A tryptophan lies on a strand of this target, a VOC family protein from Actinomycetota, in a site that also offers a second tryptophan, a histidine, arginines and several acidic side chains.

Target sequence: MKISRRVVVFDASDIEAESSFWAGLLGGTVHRDDEWHSIVVDGEWVMGVQLAPNHVAPDWPTGPQQQQVHIDLHVDDLAAAGRRATELGGRQLQAPRRPADNPDGDEMYAVYASPAGHPFCFGVH

Starting minibinder, 87 residues: GVEDLAAELRAAGFDVSAEVSVTESGYVVVFLKVYKGDYTAQEIRDAVLAIAERLARENGEYEPEPSLQMKEMTDRVLILVTFYPKR

Backbone model:
């Protein structure tokens, strides 16, 4: 099997808000069609945002609309990453803490939601 | 130059619009919207790649093989073509 393209795609009802968030966070640009925004980082198409007029945000961690898949972004400074995500229209879902399955390690993570409500993680280490 | 890709496609009979940008690394990125009309997505992909490769080869400043990424929509295709400067 030969995979010619690997692109992470997010559904959103407001594709401008969602694509501006991810492009701002990744340091990329947005290329716009009425139903699809492409996020490009240094010439590479890394993410897409697909118009879903009836999108229902996941309700992580407690609601019936469970998260199915998320992105895990490893950064050098959790606090700075969190401030940047918030400036771009995201919101914090969980403050930095150690993973439950490795509480004695150096790994820390925090959880944010994109404007469309997609949960994702910042991690260090 | 390689930024003429949309004009070349239009001359070949495709219904196309484009955004052209240059990255901090000097890559030339051409984002195309190509309306299918009577063409299939594959026919459009093949034409875009052929013209892009020719433009890159004719301009010695770029690597001869640009990259191409495509998303097919109902009545159009979205295509990102990236030209890489030679080092």
């Amino acid at each position: 099997m030969k995979i010619s393209r690997r692109v992470v795609v997010f559904d959103a009802s407001d594709i401008e808000a969602e694509s501006s968030f991810w492009a701002g966070l990744l340091g990329g640009t947005v290329h716009r069609d009425d139903e699809w925004h492409s996020i490009v980082v240094d010439g590479e198409w890394v993410m897409g945002v697909q118009l879903a007029p009836n999108h229902v945000a996941p309700d992580w961690p407690t609601g019936p609309q469970q998260q199915q898949v998320h992105i895990d972004l490893h950064v050098d400074d959790l606090a700075a990453a969190g401030r940047r995500a918030t400036e771009l229209g995201g919101r914090q879902l969980q403050a930095p803490r150690r993973p439950a399955d490795n509480p004695d390690g150096d790994e820390m993570y925090a959880v944010y939601a994109s404007p469309a409500g997609h949960p994702f993680c910042f991690g260090v280490h | 130059g390689v930024e003429d890709l949309a004009a070349e496609l239009r001359a070949a009979g495709f219904d196309v619009s484009a955004e052209v940008s240059v990255t901090e690394s000097g890559y030339v990125v051409v984002f195309l919207k190509v309306y299918k009309g009577d063409y299939t997505a594959q026919e459009i992909r093949d034409a875009v790649l052929a013209i892009a490769e020719r433009l890159a080869r004719e301009n010695g400043e770029y690597e001869p093989e640009p990259s191409l990424q495509m998303k097919e929509m109902t009545d159009r295709v979205l295509i990102l073509v990236t030209f890489y400067p030679k080092r």

Every structure and outcome here reflects a computed view of the interface, not a laboratory measurement.

The binder engages the site mainly through four strands. Each mutant is made from the best design so far, the baseline, and compared with it. Mutations always refer to the binder.

We begin with Ser21Glu, on strand 1, where the serine only grazes target His31. The mutant is predicted to be about as tight as the baseline and is not kept. The longer glutamate hydrogen-bonds to target Thr29 and His31 and rests against Thr29, so added contacts need not bring a net gain.

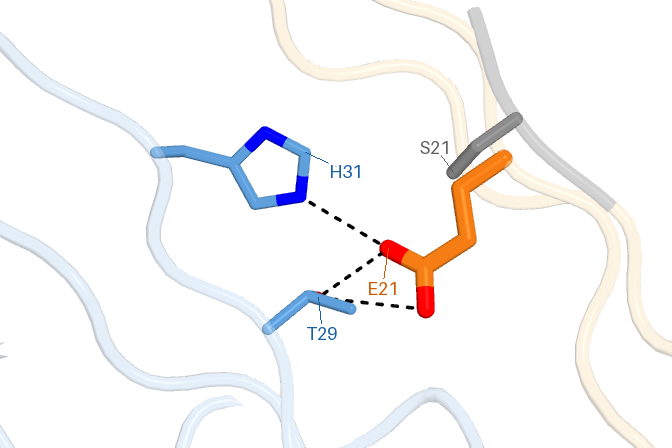
Ser21Glu beside target Thr29 and His31, with the old side chain gray, the new one orange and target residues blue. Each close-up shows one of several predicted models, with close polar atoms joined by dashes; the text follows the consensus of the predictions, so the two can differ.

In Gln69Leu/Lys71Phe/Arg76Lys, the original Gln69 lies against target Arg5 and Trp45 and hydrogen-bonds to the Trp45 backbone. Its strand 3 neighbor Lys71 touches target Trp36 and Trp45, while Arg76 on strand 4 forms salt bridges with target Asp33 and Glu35. Predicted affinity trails the baseline by far. No reliable pose emerges; lost polar interactions may matter, but no mutation can be singled out.

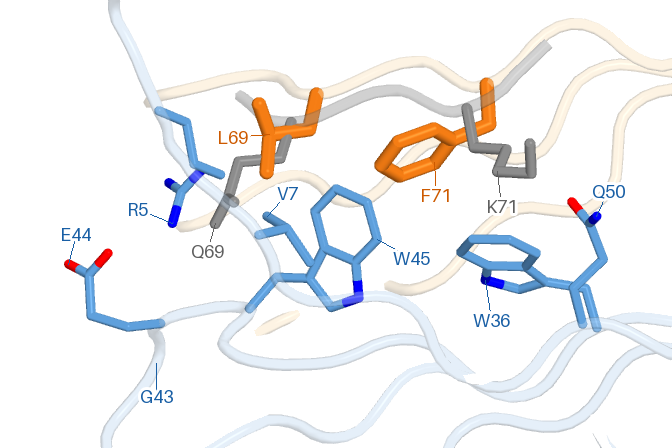
Gln69Leu and Lys71Phe near target Arg5, Trp36 and Trp45.

Phe31Val replaces a strand 2 ring that rests on target His31. In this binder, it reduces predicted binding. The pose becomes uncertain, perhaps because valine is too short to cover the histidine.

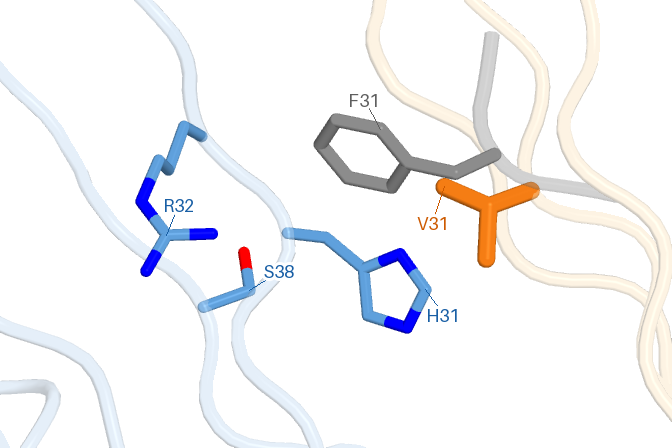
Phe31Val with target His31, Arg32 and Ser38.

Ser25Glu/Gln69Arg/Lys71Arg changes a loop serine that hydrogen-bonds to target Asp42, along with the strand 3 pair over target Arg5, Trp36 and Trp45. The computed result is a regression from the baseline. Without a dependable pose we can only suspect repulsion, from glutamate near target Asp42 or arginines near target Arg5.

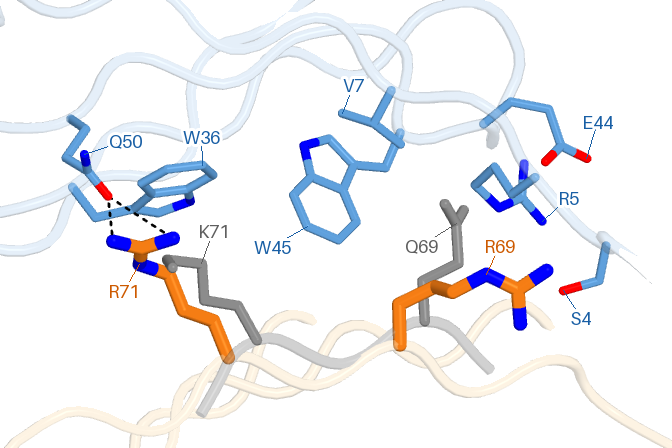
Gln69Arg and Lys71Arg around target Arg5, Trp36 and Trp45.

Lys33Leu alters a strand 2 lysine in faint contact with target Arg32 and Asp33. Binding is predicted to be looser than the baseline's. The mutant cannot be placed confidently, but a positive charge near target Asp33 may help even without close contact.

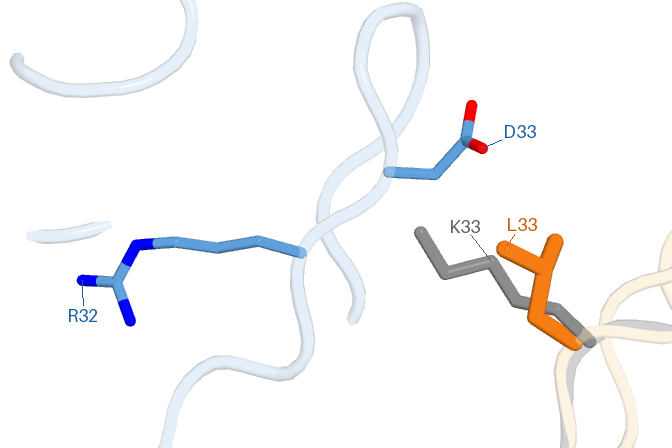
Lys33Leu beside target Arg32 and Asp33.

Ser21Glu/Tyr27Arg/Val34Ile revisits the serine near target His31 and changes strand 2, where Tyr27 leans on target Asp42 and Val34 makes no lasting contact. Predicted affinity far exceeds the baseline's, and all three mutations are carried forward. Arg27 still lies against target Asp42, hydrogen-bonds to its backbone, and forms salt bridges with it and target Glu44. Glu21 hydrogen-bonds to target Thr29 and His31, while Ile34 stays unengaged. Since Ser21Glu alone changed little, charge pairing by Arg27 is the likeliest explanation, though this mutant does not isolate it.

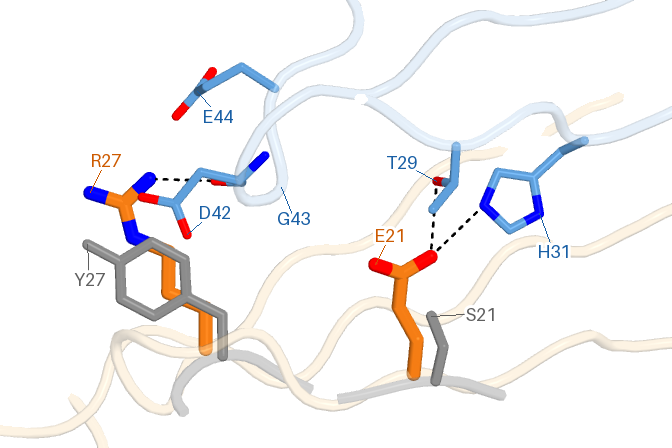
Tyr27Arg and Ser21Glu with target Thr29, His31, Asp42 and Glu44.

Gln69Lys changes the glutamate lying against target Arg5 and Trp45. It greatly boosts predicted binding and joins the baseline. Lysine keeps that packing and adds a hydrogen bond to the backbone of target Ser4. Its flexible hydrocarbon stem probably suits the tryptophan while carrying the amino group within reach of a carbonyl.

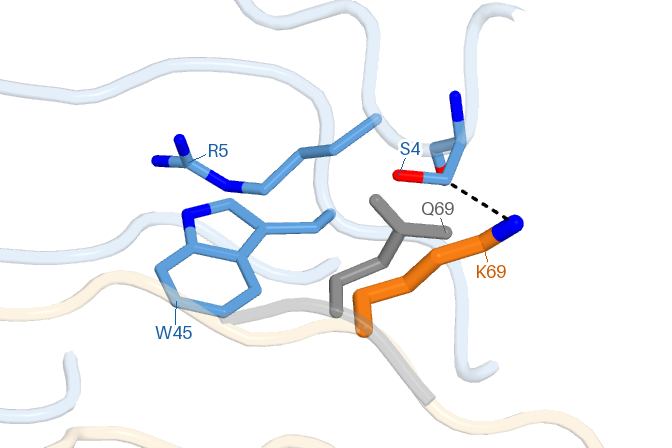
Gln69Lys with target Ser4, Arg5 and Trp45.

Glu19Thr/Thr23Lys/Met70Asp replaces two strand 1 residues that touch and hydrogen-bond to the target, Glu19 at His31 and Thr23 at Asp42. Met70, on strand 3, merely brushes target Arg5 and Trp45. The prediction is a large step back from the baseline. No trustworthy pose remains, and disruption of the strand 1 hydrogen bonds is one possible cause.

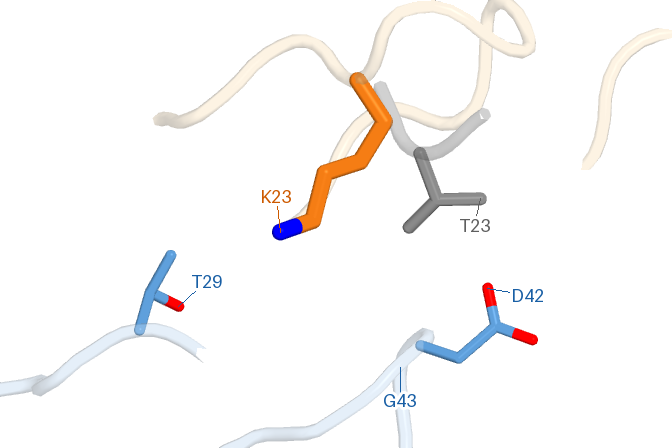
Thr23Lys near target Thr29, Asp42 and Gly43.

Glu19Phe/Ser25His/Met73Trp puts rings in place of the hydrogen-bond partners of target His31 and Asp42, and of a loop methionine resting on target Asp33. The mutant is expected to bind far more loosely than the baseline. Its placement is unresolved, so lost hydrogen bonds and crowding are only guesses.

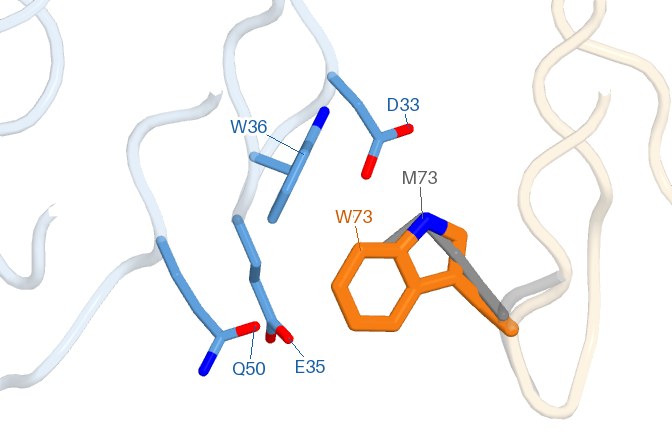
Met73Trp near target Asp33, Glu35, Trp36 and Gln50.

Glu19Pro/Lys69Gly/Lys71Ala removes the glutamate at target His31 and both lysines over target Arg5 and Trp45, with Lys69 also reaching target Ser4 and Lys71 target Trp36. Modelled affinity falls far below the baseline's. Pro19 has no stable contact, Gly69 hardly reaches the target, and Ala71 keeps only the tryptophans. Binder Phe31 and Leu80 also leave target Trp45, although binder Glu21 and Lys33 gain contacts. Besides losing side-chain reach, proline and glycine may unsettle their strands.

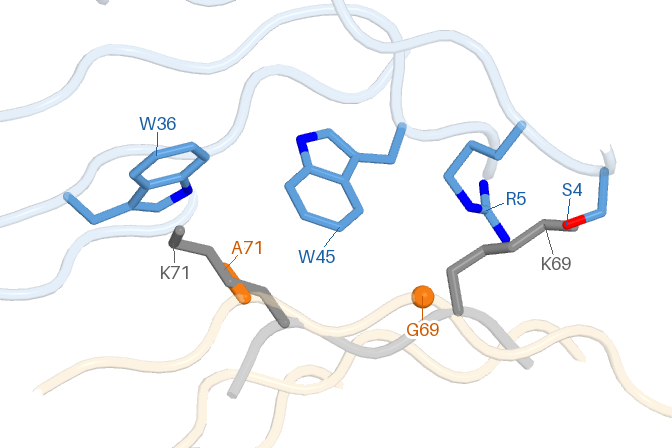
Lys71Ala and Lys69Gly with target Ser4, Arg5, Trp36 and Trp45.

Lys71Tyr changes only the lysine lying across target Arg5, Trp36 and Trp45. In this binder, it sharply reduces predicted binding. There is no convincing pose to inspect, but a rigid ring may fit poorly where a flexible chain lay.

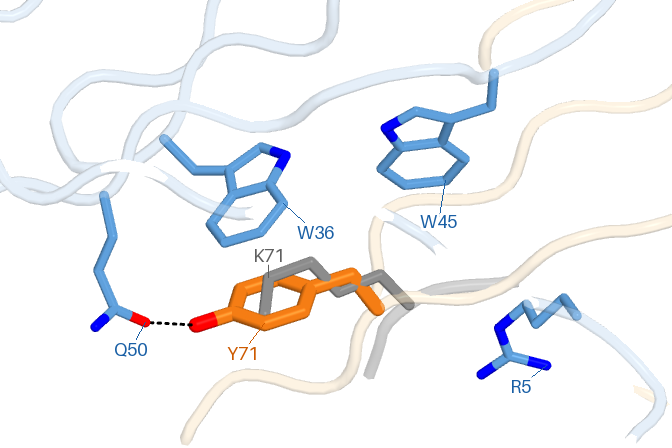
Lys71Tyr among target Arg5, Trp36, Trp45 and Gln50.

Lys71Gln puts a neutral amide in place of the same lysine. The computed outcome is a large regression from the baseline. Glutamine touches both target tryptophans and hydrogen-bonds to target Arg5, while contacts elsewhere shift both ways. Its local contacts do not explain the drop; one possibility is a lost attraction between lysine's charge and the aromatic rings.

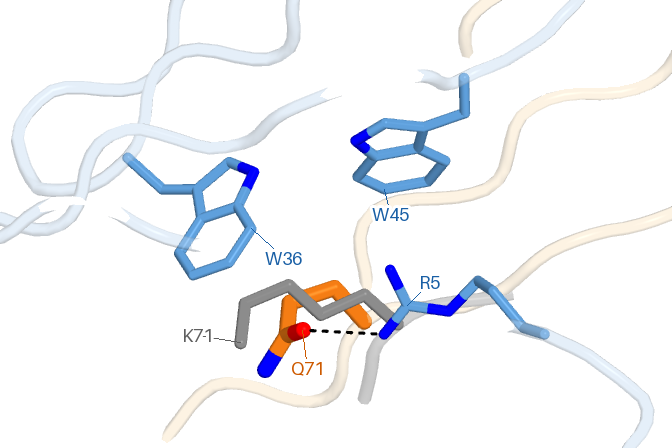
Lys71Gln with target Arg5, Trp36 and Trp45.

Glu19Ser/Met70Leu/Met73Tyr alters the glutamate bonded to target His31, the methionine skimming target Arg5 and Trp45, and the methionine on target Asp33. Predicted binding is far looser than the baseline's. The pose is too uncertain to assign a cause, though serine may fall short of the histidine.

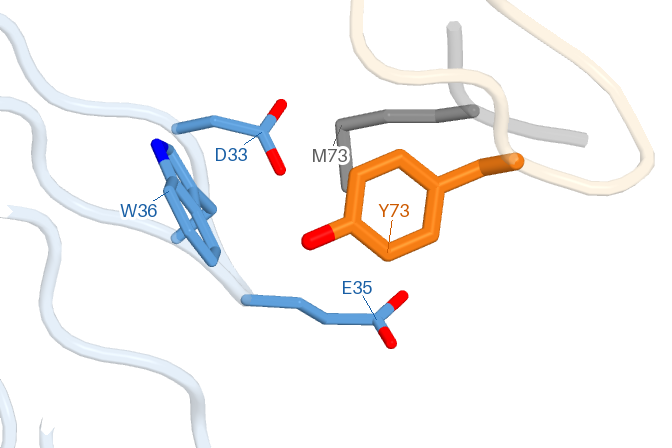
Met73Tyr beside target Asp33, Glu35 and Trp36.

In Thr23Gln/Arg76Asn/Leu80Phe, the old threonine hydrogen-bonds to target Asp42, the arginine pairs with target Asp33 and Glu35, and the strand 4 leucine nestles against target Val40, Glu44 and Trp45. Expected affinity lags far behind the baseline's. No firm pose is found; the lost charge or an oversized ring could each contribute.

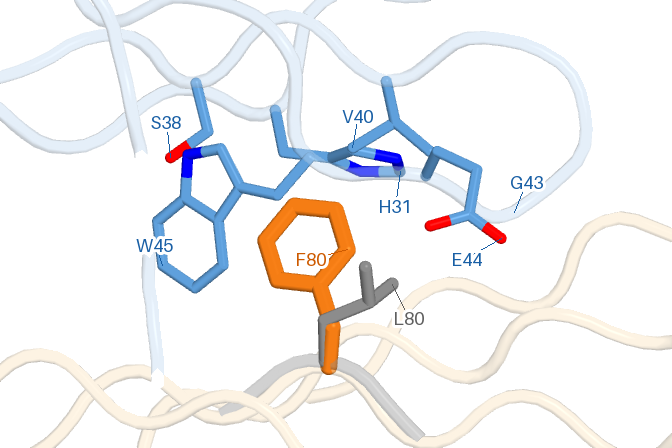
Leu80Phe, laid onto the baseline's pose, near target Val40, Glu44 and Trp45.

Glu19Phe now appears alone, replacing the glutamate that touches and hydrogen-bonds to target His31. It greatly weakens predicted binding. The ring still meets the histidine but lacks the hydrogen bond, and binder Phe31 loses target Ser38 and Trp45, though other contacts form elsewhere. This position seems to need a polar partner for the histidine.

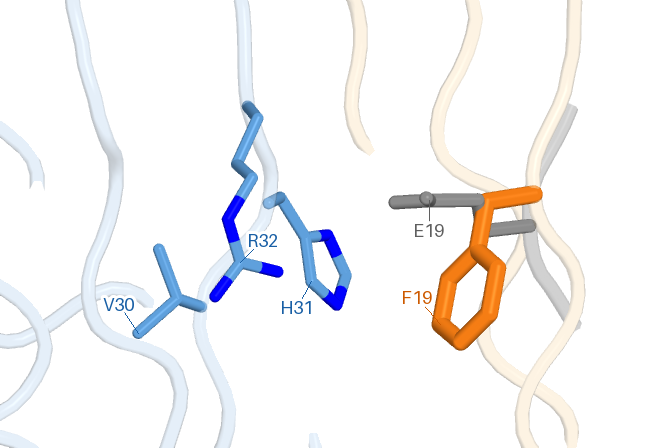
Glu19Phe with target Val30, His31 and Arg32.

Arg27His exchanges the arginine that lies on target Asp42, bonds to its backbone and pairs with it and target Glu44. The prediction is a large setback from the baseline. Histidine retains only the backbone hydrogen bond. Being shorter and mostly neutral, it probably cannot serve this acidic patch as arginine does.

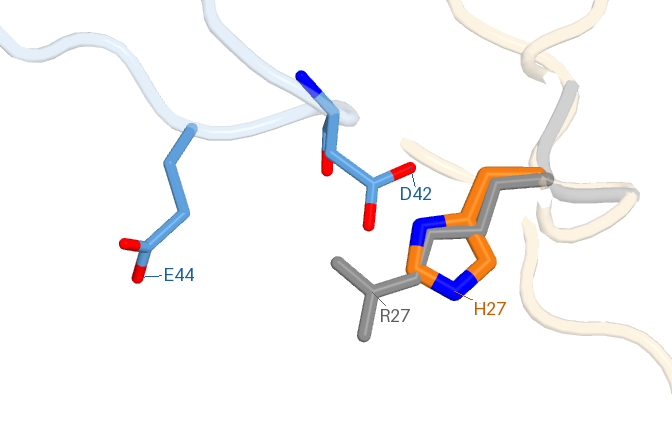
Arg27His beside target Asp42 and Glu44.

Lys71Val substitutes a short, branched side chain for the lysine spanning target Arg5, Trp36 and Trp45. The mutant is predicted to be far looser than the baseline. Valine keeps the tryptophans but loses target Arg5, and binder Phe31 parts from target Ser38 and Trp45. Together with the tyrosine and glutamine results, this suggests a need for lysine's combination of reach, flexibility and charge.

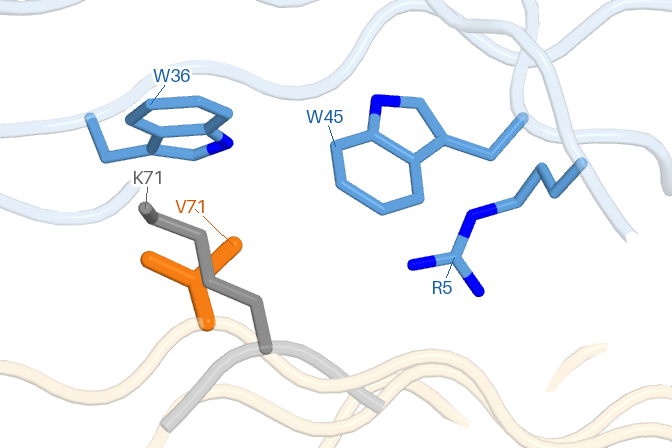
Lys71Val with target Arg5, Trp36 and Trp45.

The best design overall is Ser21Glu/Tyr27Arg/Val34Ile/Gln69Lys, which has a confidently modelled interface and is predicted to bind far better than the start.

Final sequence: GVEDLAAELRAAGFDVSAEVEVTESGRVVVFLKIYKGDYTAQEIRDAVLAIAERLARENGEYEPEPSLKMKEMTDRVLILVTFYPKR

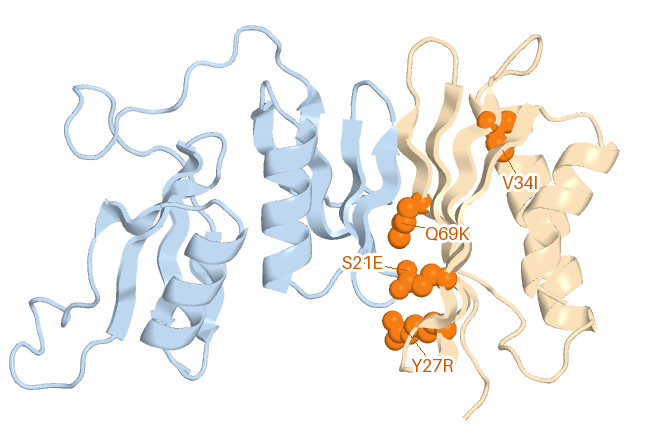
The final complex, with the target pale blue, the binder pale orange and side chains that differ from the start as orange spheres.

Against this target, the predictions favor long, positive side chains at particular binder positions: Arg27 for target Asp42 and Glu44, Lys69 for target Trp45 and the Ser4 backbone, and Lys71 across target Arg5 and both tryptophans. At target His31 they favor a hydrogen-bonding Glu19 and an aromatic Phe31, and near target Asp33 a charged Lys33.

Binder Thr23 and Ser25 supply small hydrogen-bonding groups to target Asp42, Arg76 pairs with target Asp33 and Glu35, and Leu80 covers target Val40 and Trp45. The case for keeping these is weaker, since they change only in combinations. The predictions disfavor removing the charge at binder positions 27, 33 or 71, shrinking Phe31, or trading Glu19's hydrogen bond for hydrophobic contact. Even beside the target's tryptophans, they prefer Lys71 to the aromatic and aliphatic replacements tried.